The target is a helix-turn-helix DNA binding domain protein from Kocuria, and the binder is a nanobody.

Target sequence: MSSADSSSETLGGLTATAAQRDREKREAVQRRNAAIRAARRDGARPADLTRESALHPQMVYRIISAASPEPEAGDVAALAEAARTATTRYEDALTRRNDAIRAAVDDGMKVVEVMEATGLSHQTIHVVRKDATTH

Starting nanobody, numbered sequentially from its first residue: QVQLVESGGGLVQAGGSLRLSCAASGSISSINLMGWYRQAPGKQRELVAAITSKGFIIYADSVKGRFTLSRDNAKNTVYLQMNSLKPEDTAVYYCNVRDRRDYWGQGTQVTVSS

Computed backbone of the complex, before any changes:
Amino acid sequence: MSSADSSSETLGGLTATAAQRDREKREAVQRRNAAIRAARRDGARPADLTRESALHPQMVYRIISAASPEPEAGDVAALAEAARTATTRYEDALTRRNDAIRAAVDDGMKVVEVMEATGLSHQTIHVVRKDATTH
Amino acid sequence: QVQLVESGGGLVQAGGSLRLSCAASGSISSINLMGWYRQAPGKQRELVAAITSKGFIIYADSVKGRFTLSRDNAKNTVYLQMNSLKPEDTAVYYCNVRDRRDYWGQGTQVTVSS
């Protein structure tokens, strides 16, 4: 992937990578949110949580208002940074996947062939194609 | 007018290797898809592997890790290296080039004996 070897990346591989990054993002976000809730229960002010996490205040309020039995604790600032990193990696993988799908369709690959190679639904591929503003 | 020249194919024992190539000539857009399909008796023609003009590759699940597709854009040629061949790979293999129009080769027989 990095040094784009002379062969090429596969659609299936790019799709699998995006799925893995999505799982990592979801886990990092869950850990961040659990740490925010734990700190709130321990008396942290919402303004301090906003500053520590660098999240939008509205998001912090949504996080602390949600009922959750999770026992997780941790460093809010560190876990928020980990969640940002995981989100960026997911967005990059998704962009690469979607660029590859559009290139395949533009070159004449049938949608059913893309579905088989990626495991993605017809609807997902349709959305990727409609969002075909590329540079 | 596009013409496809296929080479390779033949009879090989299970576990063996073959290399197919397909050279396209004529008026072909630089934006094209090249690849290989195969058809076994009584079955529908199925994708084996295809490569986009930007270099993204698609493999059928049944050939992943065993077949390698590559292309030489300067020669408009696509190569399929088939390793670890199995009897179920036996089929007629067709070169395919798409540039809004579909072009097909004549097909070459690949037979894998066990």

The structures and the changes in binding reported here are a computational model's predictions; none of them was observed in an experiment.

### Variant 1: F56D

The starting nanobody served as the first template, meaning the best design so far. The mutation F56D replaced a CDR2 phenylalanine that packed against the target's L14, A100 and A103. It was predicted to be damaging, and the template was kept. The model gave no dependable placement for D56. The likely reason is that a charged side chain gains little from a nonpolar patch that had suited an aromatic ring.

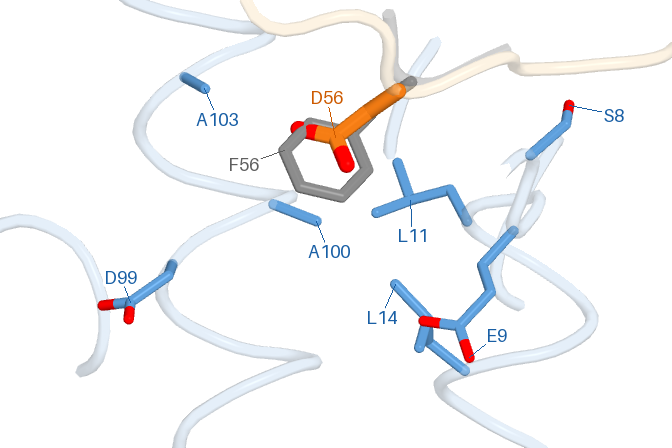
F56D, with the old side chain in gray, the new one in orange and target residues including L14, A100 and A103 in blue. These views use one predicted model apiece and draw its polar contacts as dashes; the text follows the consensus of the predictions, so the two can differ.

### Variant 2: L33D + G55A + F56P

Three mutations were made together. In CDR1, L33 packed on the target's D107 and M109; in CDR2, G55 only grazed E9, and F56 covered L14, A100 and A103. The variant scored below the template, which stayed in place. None of the three new residues was placed reliably. L33D would set a negative charge near the target's own D107, a plausible source of repulsion, but the three effects cannot be separated.

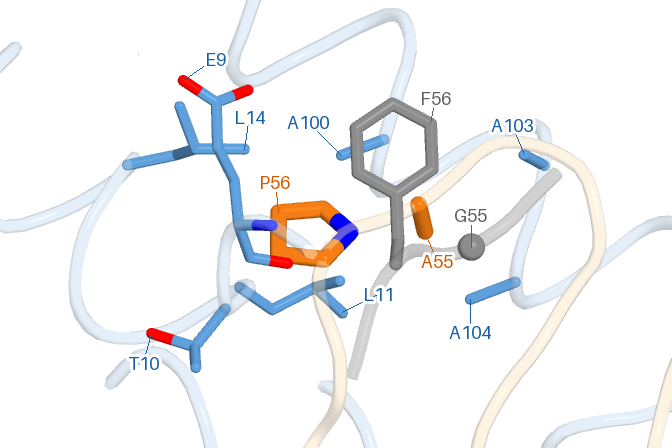
F56P and G55A laid onto the earlier design's pose, near target residues E9, L14, A100 and A103.

### Variant 3: T52I + G55L

Both mutations fell in CDR2. T52 packed on the target's A104, while G55 made only marginal contact with E9. Predicted affinity was lower, so the template did not change. Neither I52 nor L55 had a trustworthy position. Both replacements are larger than the originals, and the added bulk may not have fitted, though the pair does not show which one mattered.

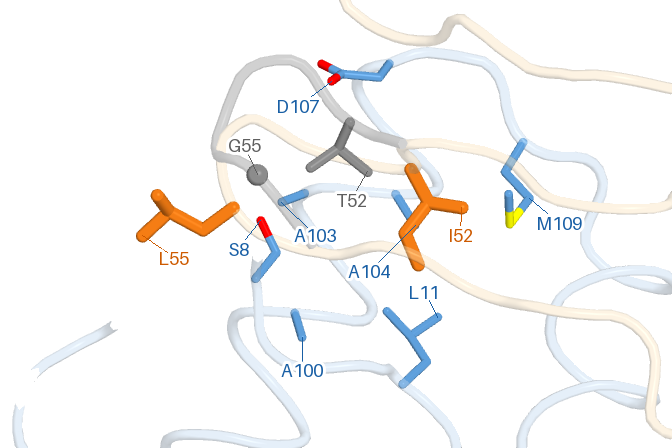
T52I and G55L laid onto the earlier design's pose, near target residues S8, A104 and D107.

### Variant 4: S53A + I57K + Y59W

This variant changed three CDR2 residues. S53 hydrogen-bonded to the target's D107 through both its backbone and its side chain, I57 paired backbone to backbone with E9 and L11, and Y59 packed on T10. The combination was predicted to be damaging and was not carried forward. The new residues could not be placed with confidence. Alanine cannot replace serine's side-chain hydrogen bond, which may explain part of the loss; the shares of K57 and W59 are unknown.

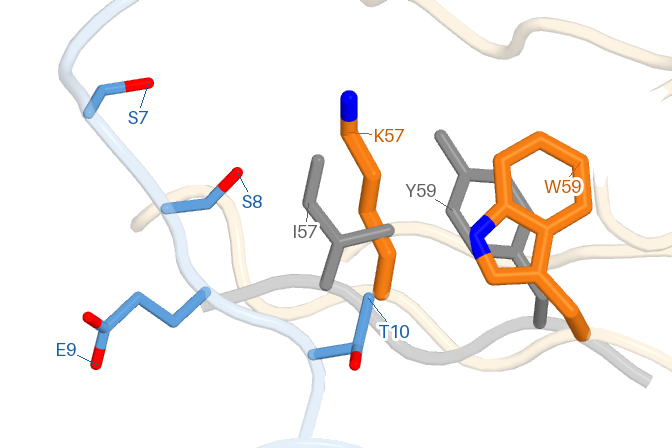
I57K and Y59W near target residues S7, S8, E9 and T10.

### Variant 5: L33G + Y59L

L33 of CDR1 packed on the target's D107 and M109, and Y59 of CDR2 packed on T10. With both mutated, the variant scored below the template, which was retained. No firm contacts were modelled for G33 or L59. Glycine has no side chain to cover M109, a probable cost, although Y59L may have contributed as well.

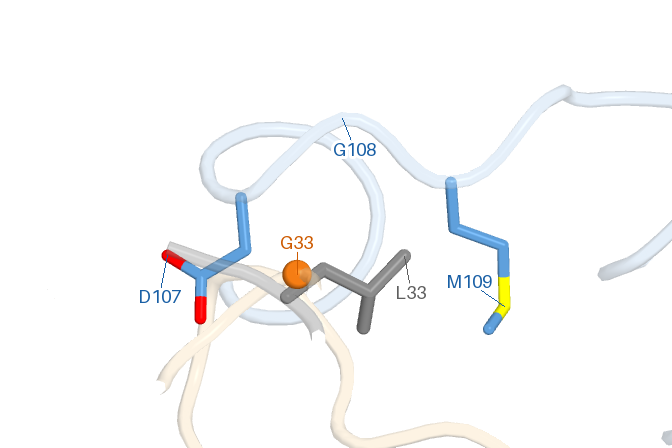
L33G laid onto the earlier design's pose, near target residues D107, G108 and M109.

### Variant 6: T52Y

A single mutation replaced T52, the CDR2 threonine packed on the target's A104. Predicted affinity was lower, and the template stood. The pose of Y52 was too uncertain to read contacts from. Tyrosine is much larger than threonine, so crowding at this spot is a reasonable inference.

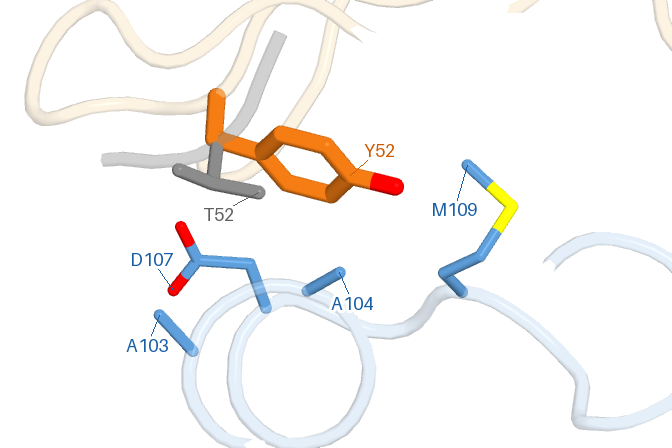
T52Y near target residues A103, A104, D107 and M109.

### Variant 7: I31P + F56D

I31, in CDR1, just touched the target's D107, and F56 packed on L14, A100 and A103. The double mutation was predicted to be damaging and was set aside. Neither new residue was reliably positioned. F56D had already scored below this same template alone, again probably because it puts charge against a nonpolar patch, so the result says little about I31P.

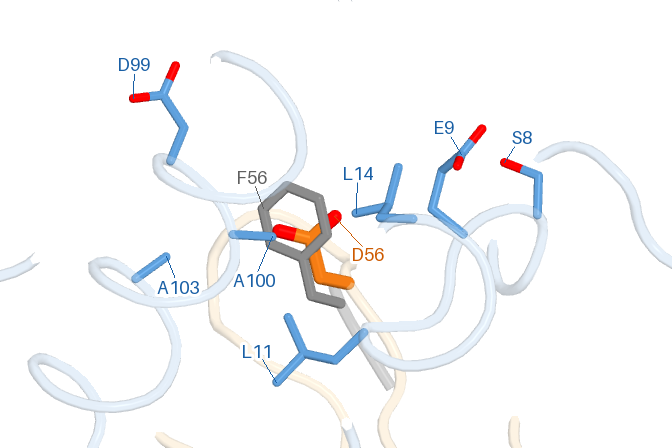
F56D near target residues E9, L14, A100 and A103.

### Variant 8: I58P

I58, in CDR2, packed on the target's L11 and M109. Its replacement by proline scored below the template, which remained unchanged. The model did not settle on a position for P58. Proline is smaller than isoleucine and stiffens the backbone, so it probably covered the two nonpolar residues less well.

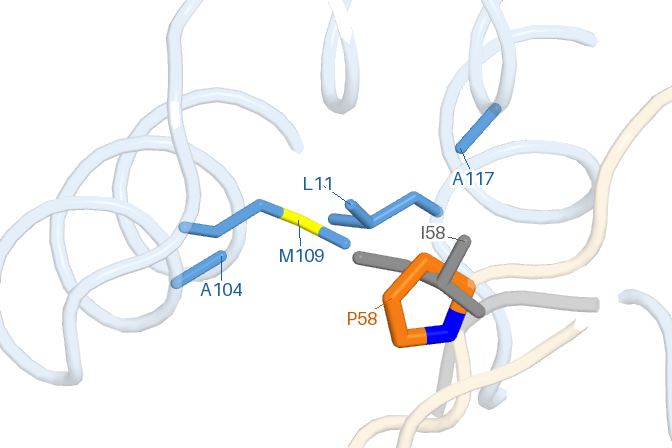
I58P near target residues L11, A104, M109 and A117.

### Variant 9: G55S

G55 made only slight contact with the target's E9 from its place in CDR2. The mutation to serine was predicted to be advantageous, and the variant became the new template. The backbone of S55 now hydrogen-bonded to S8, and the neighboring K54 packed on A103. Because that bond comes from the backbone, the serine hydroxyl is not its source; serine's lower flexibility compared with glycine may have helped.

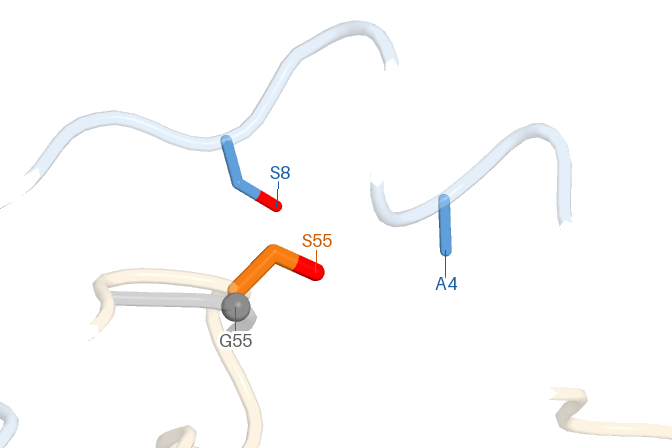
G55S near target residues A4 and S8.

### Variant 10: F56R + I57L

In the new template, F56 packed on the target's E9, L14, A100 and A103. I57 packed on S8 and T10 and kept its backbone pairing with E9 and L11. Changing both put predicted affinity far lower, and the template was kept. Neither R56 nor L57 had a dependable pose. A long, charged arginine is a poor match for L14 and the two alanines, which probably outweighed any attraction to E9, but I57L was not tested alone.

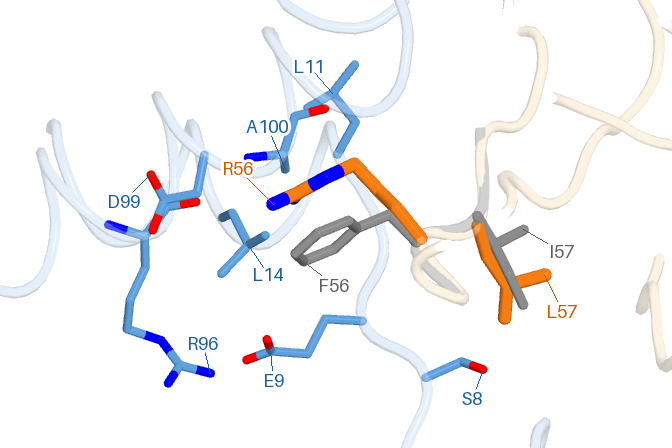
F56R and I57L laid onto the earlier design's pose, near target residues E9, L11, L14 and A100.

### Variant 11: S55T + F56H + I57V

Three adjacent CDR2 residues changed at once: S55, whose backbone bonded to the target's S8; F56, packed on E9, L14, A100 and A103; and I57, packed on S8 and T10 and paired with E9 and L11. The variant scored far below the template and was dropped. Its new contacts could not be resolved. Histidine is more polar than phenylalanine and so less suited to the nonpolar patch, a likely but unisolated cause.

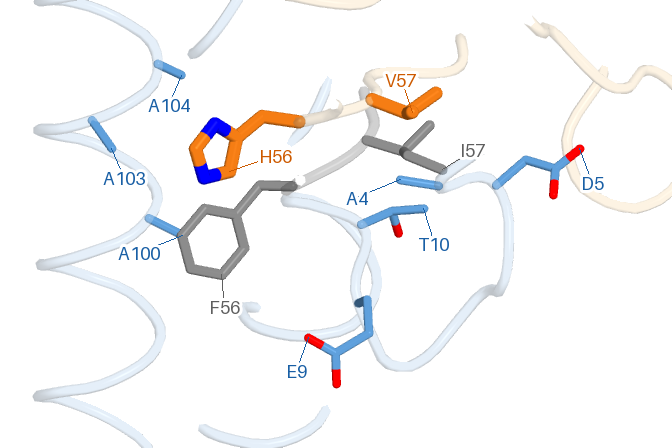
I57V and F56H near target residues E9, T10, A100 and A103.

### Variant 12: S55L

This mutation replaced S55, whose backbone hydrogen-bonded to the target's S8. It was predicted to be damaging, so S55 stayed in the template. L55 made only faint contact with S6, S8 and E9, and the bond to S8 was gone. I31 now packed on D107 and I58 on A117, while Y37 and L47 lost their packing on E113 and M109. Leucine's nonpolar side chain found mostly polar neighbors, which may be part of the reason.

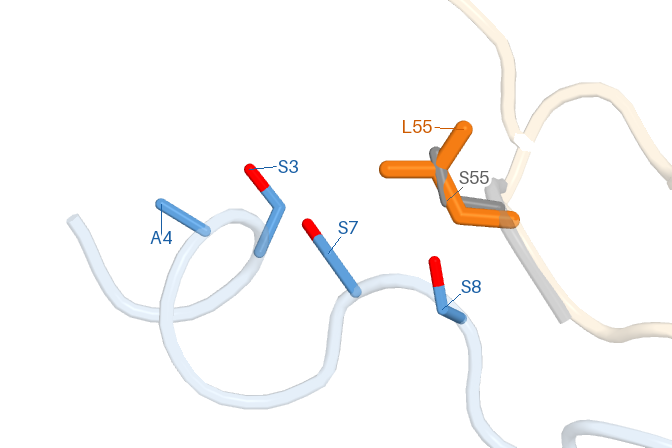
S55L near target residues S3, A4, S7 and S8.

### Variant 13: I31H + S55L

S55L was tried again, now with a CDR1 mutation. I31 barely reached the target's D107, and the backbone of S55 bonded to S8. Together the two mutations were predicted to be advantageous, and this variant became the template. H31 hydrogen-bonded to D107, T52 also packed on D107, and I58 packed on A117. L55 still made only light contact, and Y37 lost its hydrogen bond and packing on E113, as L47 did its packing on M109. Since S55L alone had scored lower, I31H probably made the difference: histidine can hydrogen-bond to an aspartate, and isoleucine's side chain cannot.

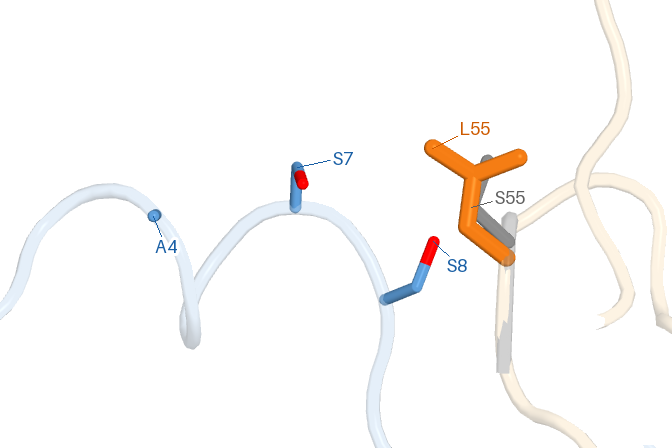
S55L near target residues A4, S7 and S8.

### Variant 14: T52S + S53T + F56V

All three mutations were in CDR2. T52 packed on the target's A104 and D107, S53 made backbone and side-chain hydrogen bonds to D107, and F56 packed on L11, L14, A100 and A103. The variant scored above the template and replaced it. S52 kept D107 but lost A104. T53 retained both hydrogen bonds and added packing on D107, perhaps through threonine's extra methyl group. V56 still packed on L11 and A100, and L55 now packed on S8. The gain belongs to the set, as no mutation was tested separately.

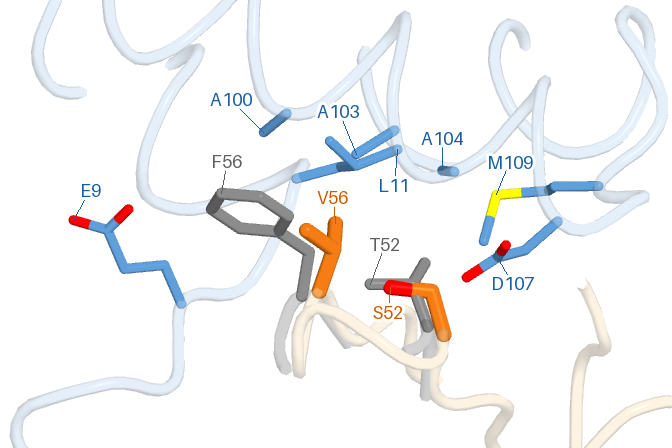
F56V and T52S near target residues L11, A100, A104 and D107.

### Variant 15: T53Y + L55V + R98H

T53 hydrogen-bonded to and packed on the target's D107. L55 packed on S7 and S8 and paired backbone to backbone with E9. In CDR3, R98 formed a salt bridge with E113 and a side-chain hydrogen bond to the backbone of G108, despite lying near the like-charged K110. Predicted affinity was far lower, and the template was retained. None of the replacements was placed reliably. Histidine is shorter than arginine and less reliably charged, so a weakened link to E113 is plausible, but the other two mutations may share the blame.

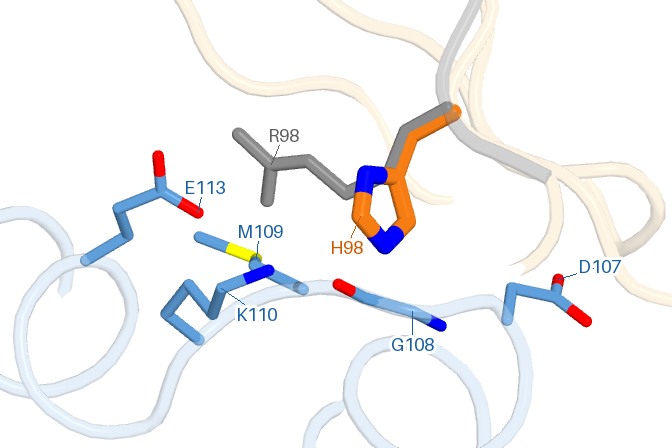
R98H near target residues G108, K110 and E113.

### Final design

The best design was variant 14, which carries I31H, T52S, S53T, G55L and F56V relative to the starting nanobody. It scored far above that starting point.

Final nanobody: QVQLVESGGGLVQAGGSLRLSCAASGSISSHNLMGWYRQAPGKQRELVAAISTKLVIIYADSVKGRFTLSRDNAKNTVYLQMNSLKPEDTAVYYCNVRDRRDYWGQGTQVTVSS

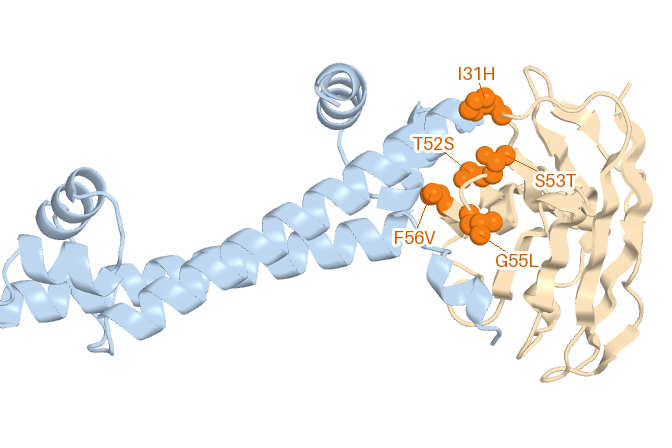
The whole final complex, with the target in pale blue, the binder in pale orange and the side chains that differ from the start as orange spheres.

### What this target favors

The predictions favor a CDR2 that lies along the target's S7 to L11 and A100 to A104, with polar contacts gathered on D107. Position 56 needs a nonpolar side chain: phenylalanine and valine both served, aspartate failed alone, and arginine and histidine failed in combinations. Position 58 favors isoleucine, which packs on L11, M109 and A117; proline should be avoided.

Around D107, small hydroxyl residues suit positions 52 and 53, and histidine suits position 31, at least alongside L55. Tyrosine at 52 was unfavorable alone, and isoleucine there failed with a second change. Position 55 depends on its surroundings: serine improved on glycine, while leucine helped only in company with H31.

Other lessons are less certain. L33 packs on M109, I57 pairs with E9 and L11, Y59 packs on T10, and R98 offers E113 a positive charge. Every replacement at these positions failed, but always with other mutations present. Keeping the original residues is the cautious choice, and whether any of these designs truly binds remains unknown.